# Nanobody replacements against tRNA (guanosine(18)-2'-O)-methyltransferase

Target, tRNA (guanosine(18)-2'-O)-methyltransferase from Bacteroidota: MFVIEGPREIRLALKGGYRIESLYFCPELITTREAEQAIDEAGNAEQIQLTLPVFEKLAYRKSTGGLLAVALMKPQGLEQLQLGKKPLLLICEGVEKPGNLGALLRTADAARLDGLIICDPKADFYNPNVIRSSVGCVFTQPVAAASSEETIAWLRQNKIKIYATALSASVRYDTVDFTRPSALIMGTEATGLKDEWLAASDQNIIIPMRGEIDSMNVSAAAAVVVFEAARQRGFA

Starting nanobody, numbered sequentially along the chain: EVKLVESGGGLVQPGGSLRLSCAASGSLFIFLLMGWYRQTPGKQRDLVADINLLEKTKYGDSVKGRFTISRDNTKNTVYLQMNSLKPEDTAVYYCYGLDLRLQEYWGQGTQVTVSS

In silico complex, binder last:
């Protein structure tokens, strides 16, 4: 189980098919239509009224919509991903900070990717900081956590081309055809991609750096490549 | 049956440190709020610190800056790191939990004594 704070995030969890077991509400703080809609949409959940002092003990944000929910986690295996005819995937070998994962999720959501895969079996998509930094899109964006080895095998089984970001043996990202089934692989800022991804890559890609800094924040780099792929696909 | 089990109390010199632990025993359980209260003889229980599932913390004024509360949500365990202990910190320390249905749980208490 995990906790969700706020009407917007709760509504996104319901839209994403999450089961809300309990909905905690503070009537004095239910002042928006969005909060009323969240309560209506969560109609199957056990509703528990809180006094303001109790709600304030349980909340994180000072400015809230008067709602907290407890929900069931979903399985996060690769088998949970439903691929379209021309899937586009974003894959990160690891994410060190919840804020970076939230940003990756928002990029994946904005581009409507078939999946965001974190190659860290201990990735926690339901960490409160991830939920907040993703603005709740973690609940509607298809996600998975698996090892790099499992992910490489799964991509090959599904006939998806692997494009790893690397300095060596690479071409400019904008010269690659991303209109076919494609996986875009990002390494960590600290270590880059490990050899198994470079060996599995069908074509290494690079974002040319023209300034003094030779690297970009991983979430920003991902957005650049993801939206080039989206541009090629006509934003469809 | 769910029980809160405290550990880590004892005798310590002024300026010393102790770490209290409290774990829920029994079936799988999630607490919306966990924390610590303390009581000296003849007085009411006072909040020392609490922490919710979103990891928001609250401290009593007399311990702020000296005590640190944390929790491990995977183990339903709460910790209290007590630094720079003073004789006035001497009390029975009680673990507290508030479950998903707002039922309150209290531990049996552990004695902390700060003296020369």
């Amino acid at each position: 189980m995990f906790v969700i704070e706020g009407p917007r995030e709760i509504r996104l969890a319901l839209k994403g098919g999450y089961r809300i077991e309990s909905l905690y509400f503070c009537p004095e703080l239910i002042t928006t239509r969005e909060a009323e809609q969240a309560i209506d949409e969560a109609g199957n959940a056990e509703q528990i009224q809180l006094t303001l002092p109790v709600f304030e003990k349980l909340a994180y944000r000072k400015s809230t919509g008067g709602l907290l929910a407890v929900a069931l986690m979903k399985p996060q295996g690769l088998e949970q991903l439903q691929l379209g005819k021309k899937p586009l995937l974003l894959i990160c070998e690891g994410v060190e900070k919840p804020g970076n994962l939230g940003a990756l999720l928002r990029t994946a959501d904005a581009a409507r990717l078939d999946g965001l895969i974190i190659c860290d079996p201990k990735a926690d998509f339901y960490n409160p900081n991830v939920i907040r930094s993703s603005v709740g899109c973690v609940f509607t964006q298809p996600v998975a956590a698996a090892s790099s080895e499992e992910t490489i095998a799964w991509l090959r089984q599904n006939k998806i081309k692997i494009y790893a970001t690397a300095l060596s043996a690479s071409v400019r990202y904008d010269t690659v055809d991303f209109t076919r089934p494609s996986a875009l692989i990002m390494g960590t800022e600290a270590t880059g991609l490990k050899d198994e991804w470079l060996a599995a890559s069908d074509q290494n890609i690079i974002i040319p750096m023209r300034g003094e800094i030779d690297s970009m924040n991983v979430s920003a780099a991902a957005a650049v490549v993801v939206f080039e792929a989206a541009r090629q696909r006509g934003f469809a | 049956e769910v029980k809160l089990v405290e550990s880590g109390g004892g005798l310590v010199q002024p300026g010393g440190s102790l770490r209290l632990s409290c774990a829920a025993s029994g079936s799988l359980f999630i607490f919306l709020l966990m924390g610590w209260y303390r009581q000296t003889p003849g007085k009411q229980r006072d909040l020392v610190a609490d922490i919710n599932l979103l990891e928001k913390t609250k401290y009593g004024d007399s311990v702020k800056g000296r005590f640190t509360i944390s929790r491990d949500n995977t183990k339903n365990t709460v910790y209290l790191q007590m630094n720079s202990l003073k004789p006035e910190d001497t009390a029975v320390y009680y673990c507290y939990g508030l479950d998903l249905r707002l039922q309150e749980y209290w531990g049996q208490g552990t004695q902390v004594t700060v003296s020369s």

All structures and effects on binding are computed, and none has been tested by experiment.

## Design 1: L32F + L102W

What happens when two leucines of the starting binder become aromatic?

Prediction: Predicted affinity falls sharply. Originally, L32 in CDR1 rests against target Y24 and L58, and L102 in CDR3 against target I48 and L50. The variant cannot be placed reliably, perhaps because one or both rings are too bulky. The starting sequence remains the incumbent, the design on which replacements are made.

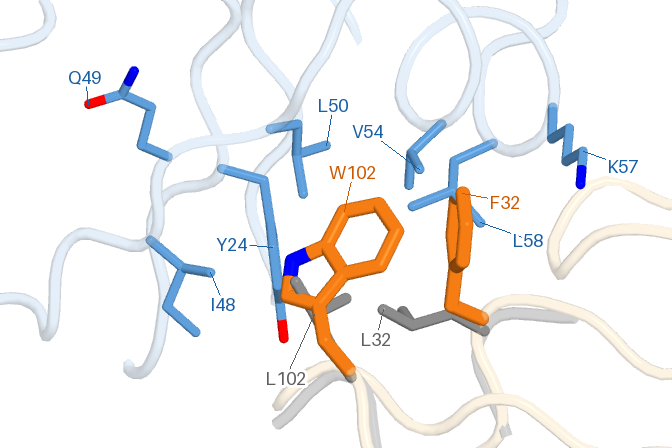
L32F + L102W overlaid on the earlier pose near target Y24, I48, L50 and L58, with old side chains gray, new ones orange and target residues blue. The close-ups each come from a single predicted structure, whose polar contacts are dashed; only those that persist from model to model count as bonds in the text.

## Design 2: I30M + L54M

How does methionine fare at binder positions 30 and 54?

Prediction: The pair is predicted to be tolerated, without gain. M30 keeps the contact with target M1 and adds F2. M54 retains target V3, E5, Y60 and P128, loses A59 and forms a backbone hydrogen bond to R132. The pose shifts: binder F31 reaches target V3 and V70, and binder L53 reaches target L58, while binder L32 loses its packing and binder L100 its hydrogen bond to target Y24. Gains and losses plausibly cancel, and the incumbent stays.

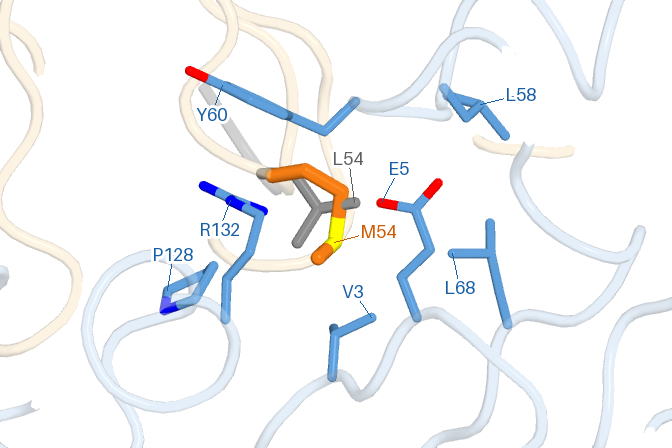
L54M beside target V3, E5, Y60, P128 and R132.

## Design 3: L32I + N52Q

What follows from two chemically conservative replacements?

Prediction: The calculation strongly disfavors them. In the incumbent, N52 in CDR2 hydrogen-bonds to the backbone of target K57, L58 and A59. Glutamine's extra carbon could misplace the amide, or I32 could fit poorly against target Y24 and L58. With no dependable model of the complex, the cause stays open.

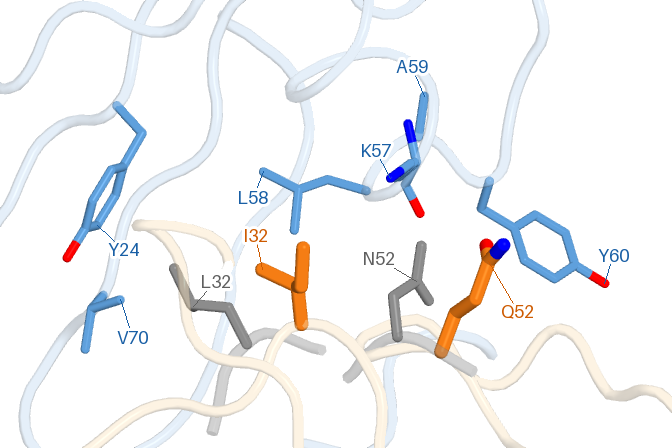
L32I + N52Q with target Y24, K57, L58 and A59.

## Design 4: L54F + Q103G

What does a ring in CDR2 do alongside a glycine in CDR3?

Prediction: Predicted affinity is much lower, and the binding mode becomes uncertain. Binder L54 sits among target V3, E5, A59, Y60 and P128, where phenylalanine may not fit. Binder Q103 has no consistent target partner, but glycine could loosen its loop.

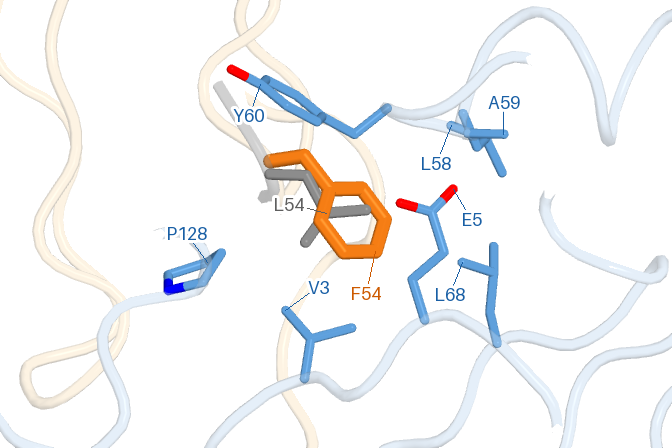
L54F among target V3, E5, A59, Y60 and P128.

## Design 5: L54M + K56I

How does the binder respond when L54M accompanies the loss of a nearby charge?

Prediction: Predicted affinity is essentially unchanged, so neither replacement is kept. M54 preserves leucine's contacts, and I56 lies against target Y60 as lysine does, suggesting that this contact needs no charge. Binder N52, however, loses its hydrogen bonds to target K57 and A59 and its packing against L58.

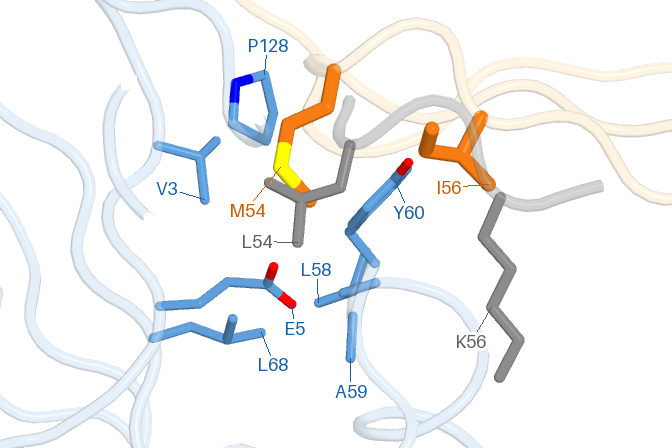
L54M + K56I near target V3, E5, Y60 and P128.

## Design 6: N52F + L100W

What is the effect of large aromatics at binder positions 52 and 100?

Prediction: The predicted effect is strongly negative, with no convincing placement. Phenylalanine cannot supply the side-chain hydrogen bonds of N52. Tryptophan may also disturb the spot where L100 contacts target V70 and bonds through its backbone to target Y24.

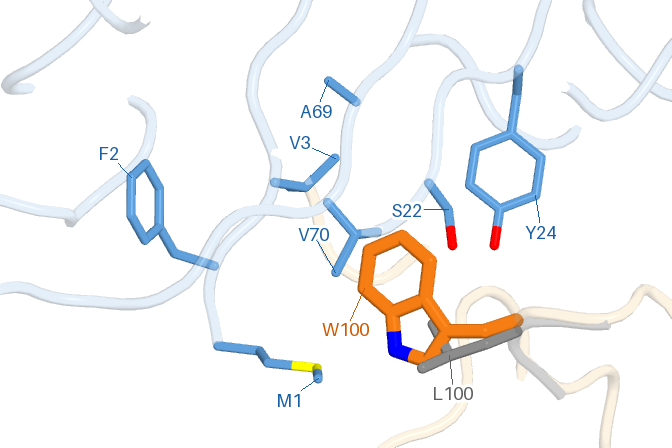
L100W superimposed on the earlier pose, near target V3, Y24 and V70.

## Design 7: N52L + K56D

How does CDR2 take a leucine and a charge reversal?

Prediction: The pair is predicted to be severely damaging, and the new contacts are unresolved. Leucine approximates asparagine's size but cannot hydrogen-bond to the target backbone through its side chain. Aspartate lacks the long hydrocarbon stretch that binder K56 can offer target Y60.

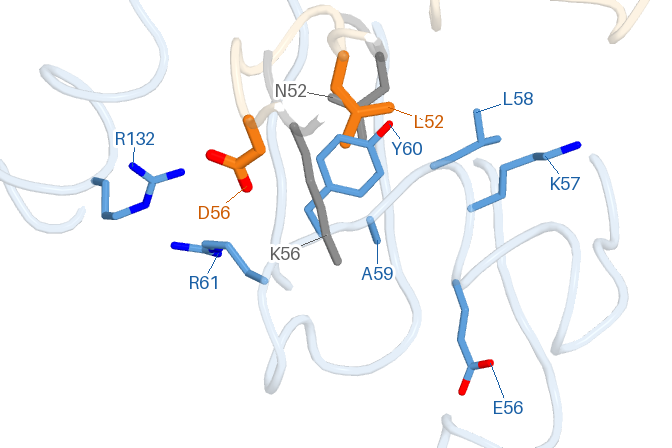
N52L + K56D beside target K57, L58, A59 and Y60.

## Design 8: L32P + L54I

What if two binder leucines become proline and isoleucine?

Prediction: Predicted affinity falls steeply, and no trustworthy arrangement emerges. Proline may distort CDR1 where it meets target Y24 and L58. Isoleucine branches closer to the backbone than leucine, which may not suit the site around target Y60 and P128.

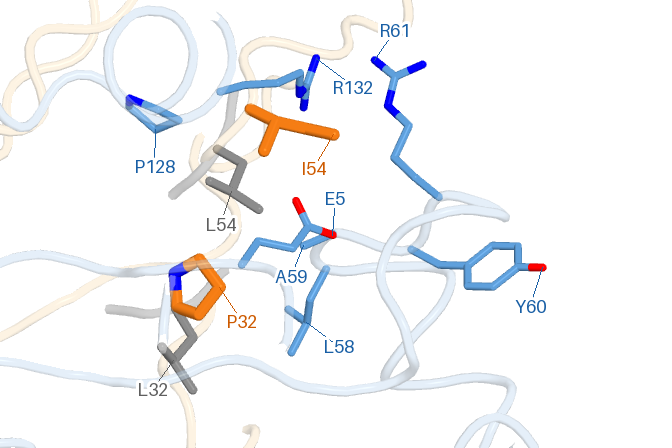
L32P + L54I with target E5, L58, Y60 and P128.

## Design 9: R101K + L102Y

How do lysine and tyrosine fare side by side in CDR3?

Prediction: They are heavily disfavored by the calculation, which leaves the binder's position unsettled. In the incumbent, R101 forms a salt bridge with target E46. Lysine keeps the charge but changes its reach and geometry, while tyrosine may crowd target I48 and L50.

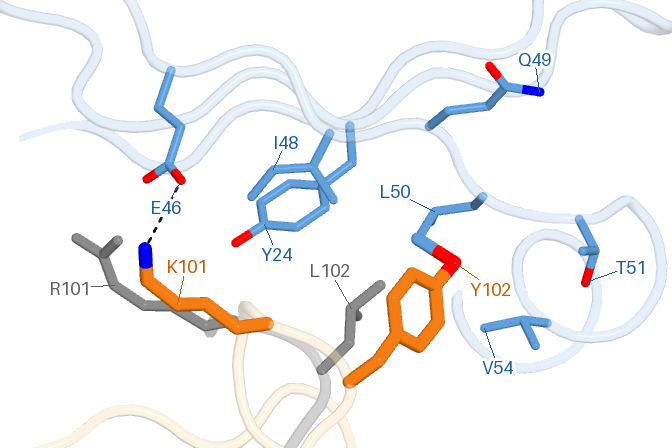
R101K + L102Y near target E46, I48 and L50.

## Design 10: N52F + K56I

What comes of making CDR2 more hydrophobic at these two positions?

Prediction: Predicted affinity is far lower, with no reliable pose. Because K56I is tolerated in design 5, suspicion falls on N52F, which removes the amide that engages the backbone of target K57 through A59.

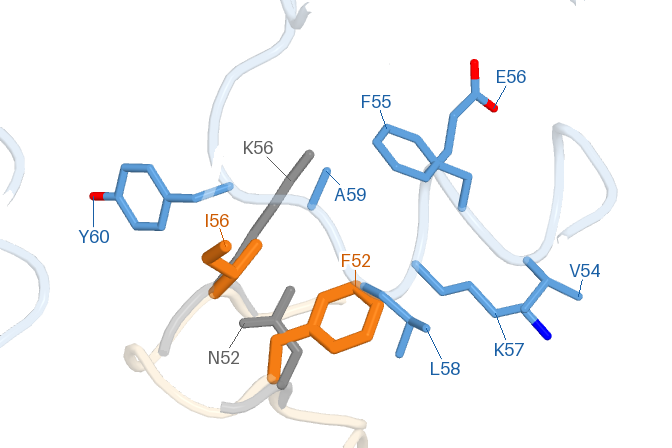
N52F + K56I laid over the earlier pose, beside target K57, L58, A59 and Y60.

## Design 11: L33K + R101E

What happens with a positive charge in CDR1 and a negative one in CDR3?

Prediction: A large negative effect is predicted, and the complex is poorly defined. Binder L33 only grazes target K57 and L58, but a lysine there could be repelled by K57. Likewise, E101 would face target E46 with a matching charge in place of a salt bridge.

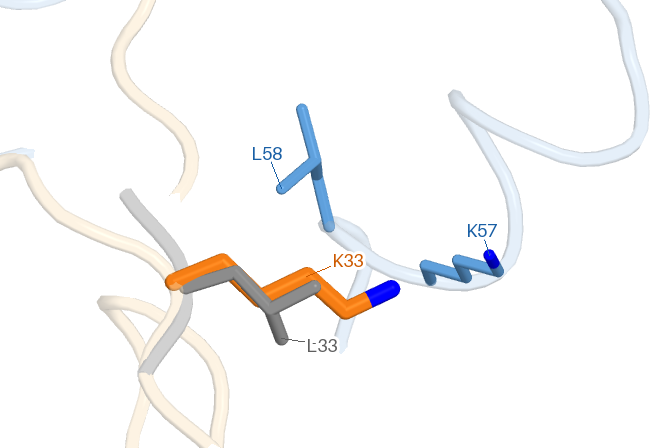
L33K overlaid on the earlier pose, next to target K57 and L58.

## Design 12: L54I + E55G

How does isoleucine at binder position 54 fare with glycine beside it?

Prediction: Predicted affinity falls markedly, and the binder cannot be positioned with confidence. Binder E55 makes only marginal contact with target Y60, though glycine could destabilize the loop. Both designs containing L54I fare badly, which hints at a shape mismatch without isolating it.

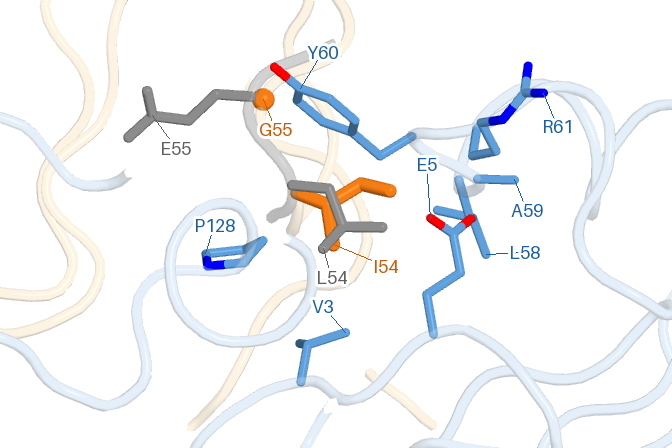
L54I + E55G among target V3, E5, Y60 and P128.

## Design 13: F29S + L32M

What do serine and methionine bring to CDR1?

Prediction: Predicted affinity rises, and this design becomes the incumbent. M32 meets target Y24 and L58 just as leucine does, and neither F29 nor S29 holds a steady contact with the target. Binder L100 even loses its contact with target V70. The contacts do not explain the gain, and neither replacement can be credited alone.

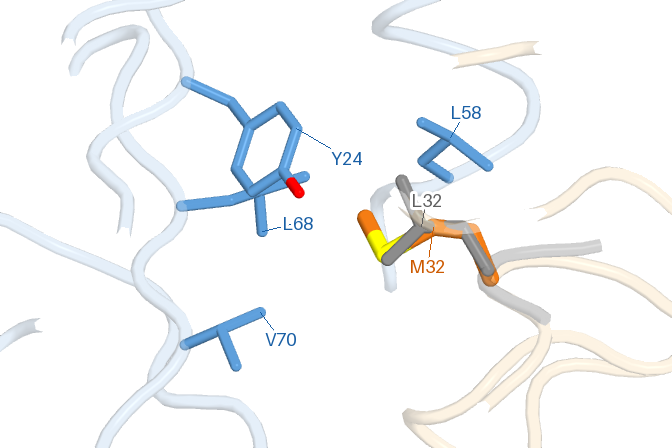
L32M beside target Y24, L58, L68 and V70.

## Design 14: L33A + N52F

What results from shrinking binder residue 33 while enlarging residue 52?

Prediction: The combination is predicted to be highly damaging, yielding no credible placement. Alanine trims a side chain near target K57 and L58. N52F has now fared badly with three different partners, consistent with a need for asparagine's hydrogen bonds.

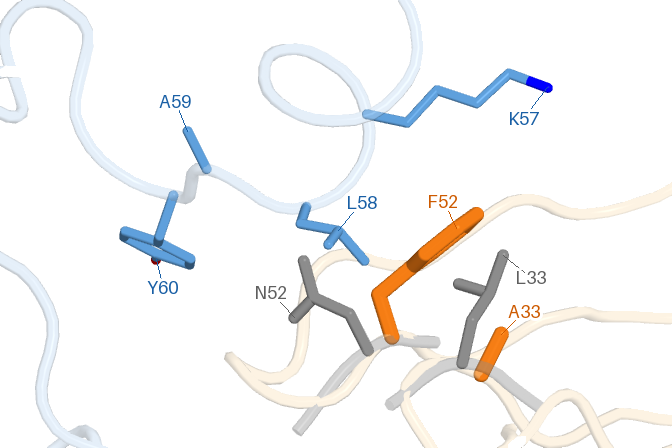
L33A + N52F near target K57, L58, A59 and Y60.

## Design 15: N52K + L54V

How does CDR2 respond to a lysine and a valine?

Prediction: Predicted affinity is much lower than the incumbent's, and the binding geometry is unclear. Lysine can donate hydrogen bonds, but it is longer than asparagine and brings positive charge near target K57. Valine may underfill the space that binder L54 occupies.

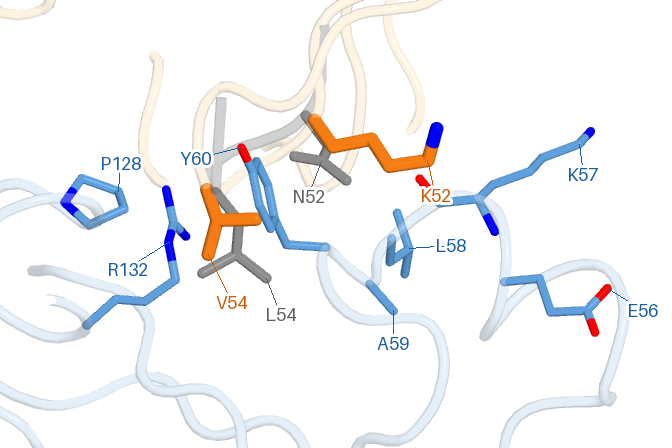
N52K + L54V superimposed on the earlier pose, with target K57, A59, Y60 and P128.

## Design 16: M32L + L53Q

What if binder position 32 returns to leucine while position 53 turns polar?

Prediction: The pair is predicted to be advantageous and is carried forward in the new incumbent. L32 contacts target Y24 and L58 as methionine does, and Q53 keeps leucine's contact with target V3. Glutamine might pack with its carbons while offering its amide to water, but the unchanged partners give no clear explanation.

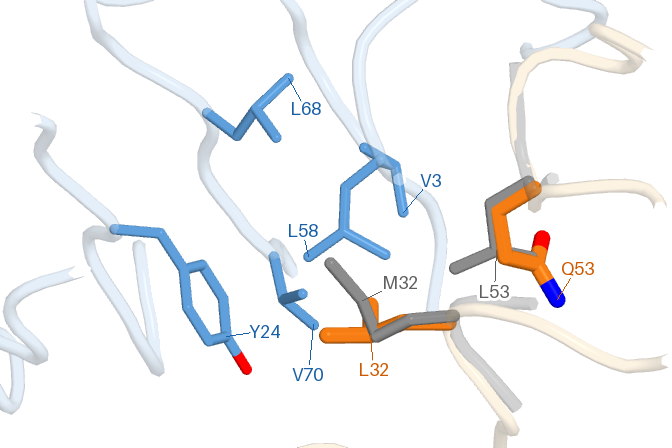
M32L + L53Q beside target V3, Y24 and L58.

## Design 17: S29D + Q53T

How do aspartate and threonine fare at binder positions 29 and 53?

Prediction: The calculation strongly disfavors them and finds no secure pose, so the incumbent stands. S29 only brushes target M1, and aspartate would add a charge beside that nonpolar residue. Threonine, shorter and branched, may not meet target V3 as Q53 does.

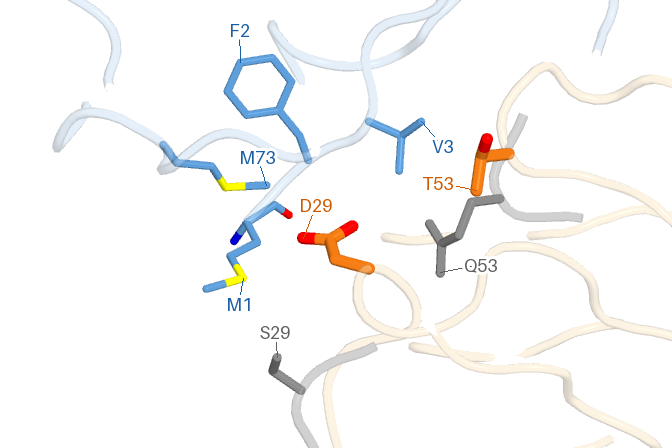
S29D + Q53T near target M1, F2 and V3.

## The resulting nanobody

Design 16 is the best overall. It differs from the start by F29S + L53Q and has much higher predicted affinity, with an interface modeled at moderate confidence.

Final sequence: EVKLVESGGGLVQPGGSLRLSCAASGSLSIFLLMGWYRQTPGKQRDLVADINQLEKTKYGDSVKGRFTISRDNTKNTVYLQMNSLKPEDTAVYYCYGLDLRLQEYWGQGTQVTVSS

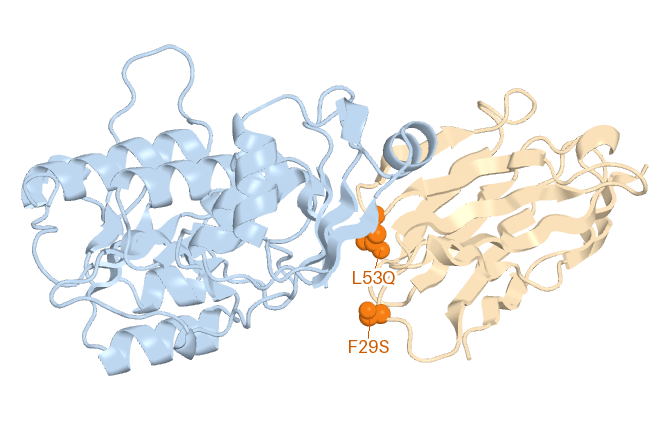
The final complex, with the target pale blue, the binder pale orange and the side chains of F29S + L53Q as orange spheres.

## What this target wants from a binder

The predictions favor a CDR2 with asparagine at position 52, bonding to the backbone of target K57 through A59, and leucine at 54, nestled among target V3, E5, A59, Y60 and P128. Methionine at 54 is tolerated, and either lysine or isoleucine at 56 can lie against target Y60.

In CDR1, they favor leucine or methionine at 32 for target Y24 and L58, with binder L33 resting on target K57 in the final model. In CDR3, the L100 backbone bonds to target Y24, R101 pairs with target E46, and L102 covers target I48 and L50. Serine at binder position 29 and glutamine at 53 are favored together over the original hydrophobic residues.

Because replacements come in pairs, individual warnings are inferences. The predictions argue against replacing binder N52, putting aromatics at 32, 54, 100 or 102, using beta-branched residues at 32, 53 or 54, introducing glycine or proline at the loop positions tested, and placing like charges opposite target E46 or K57.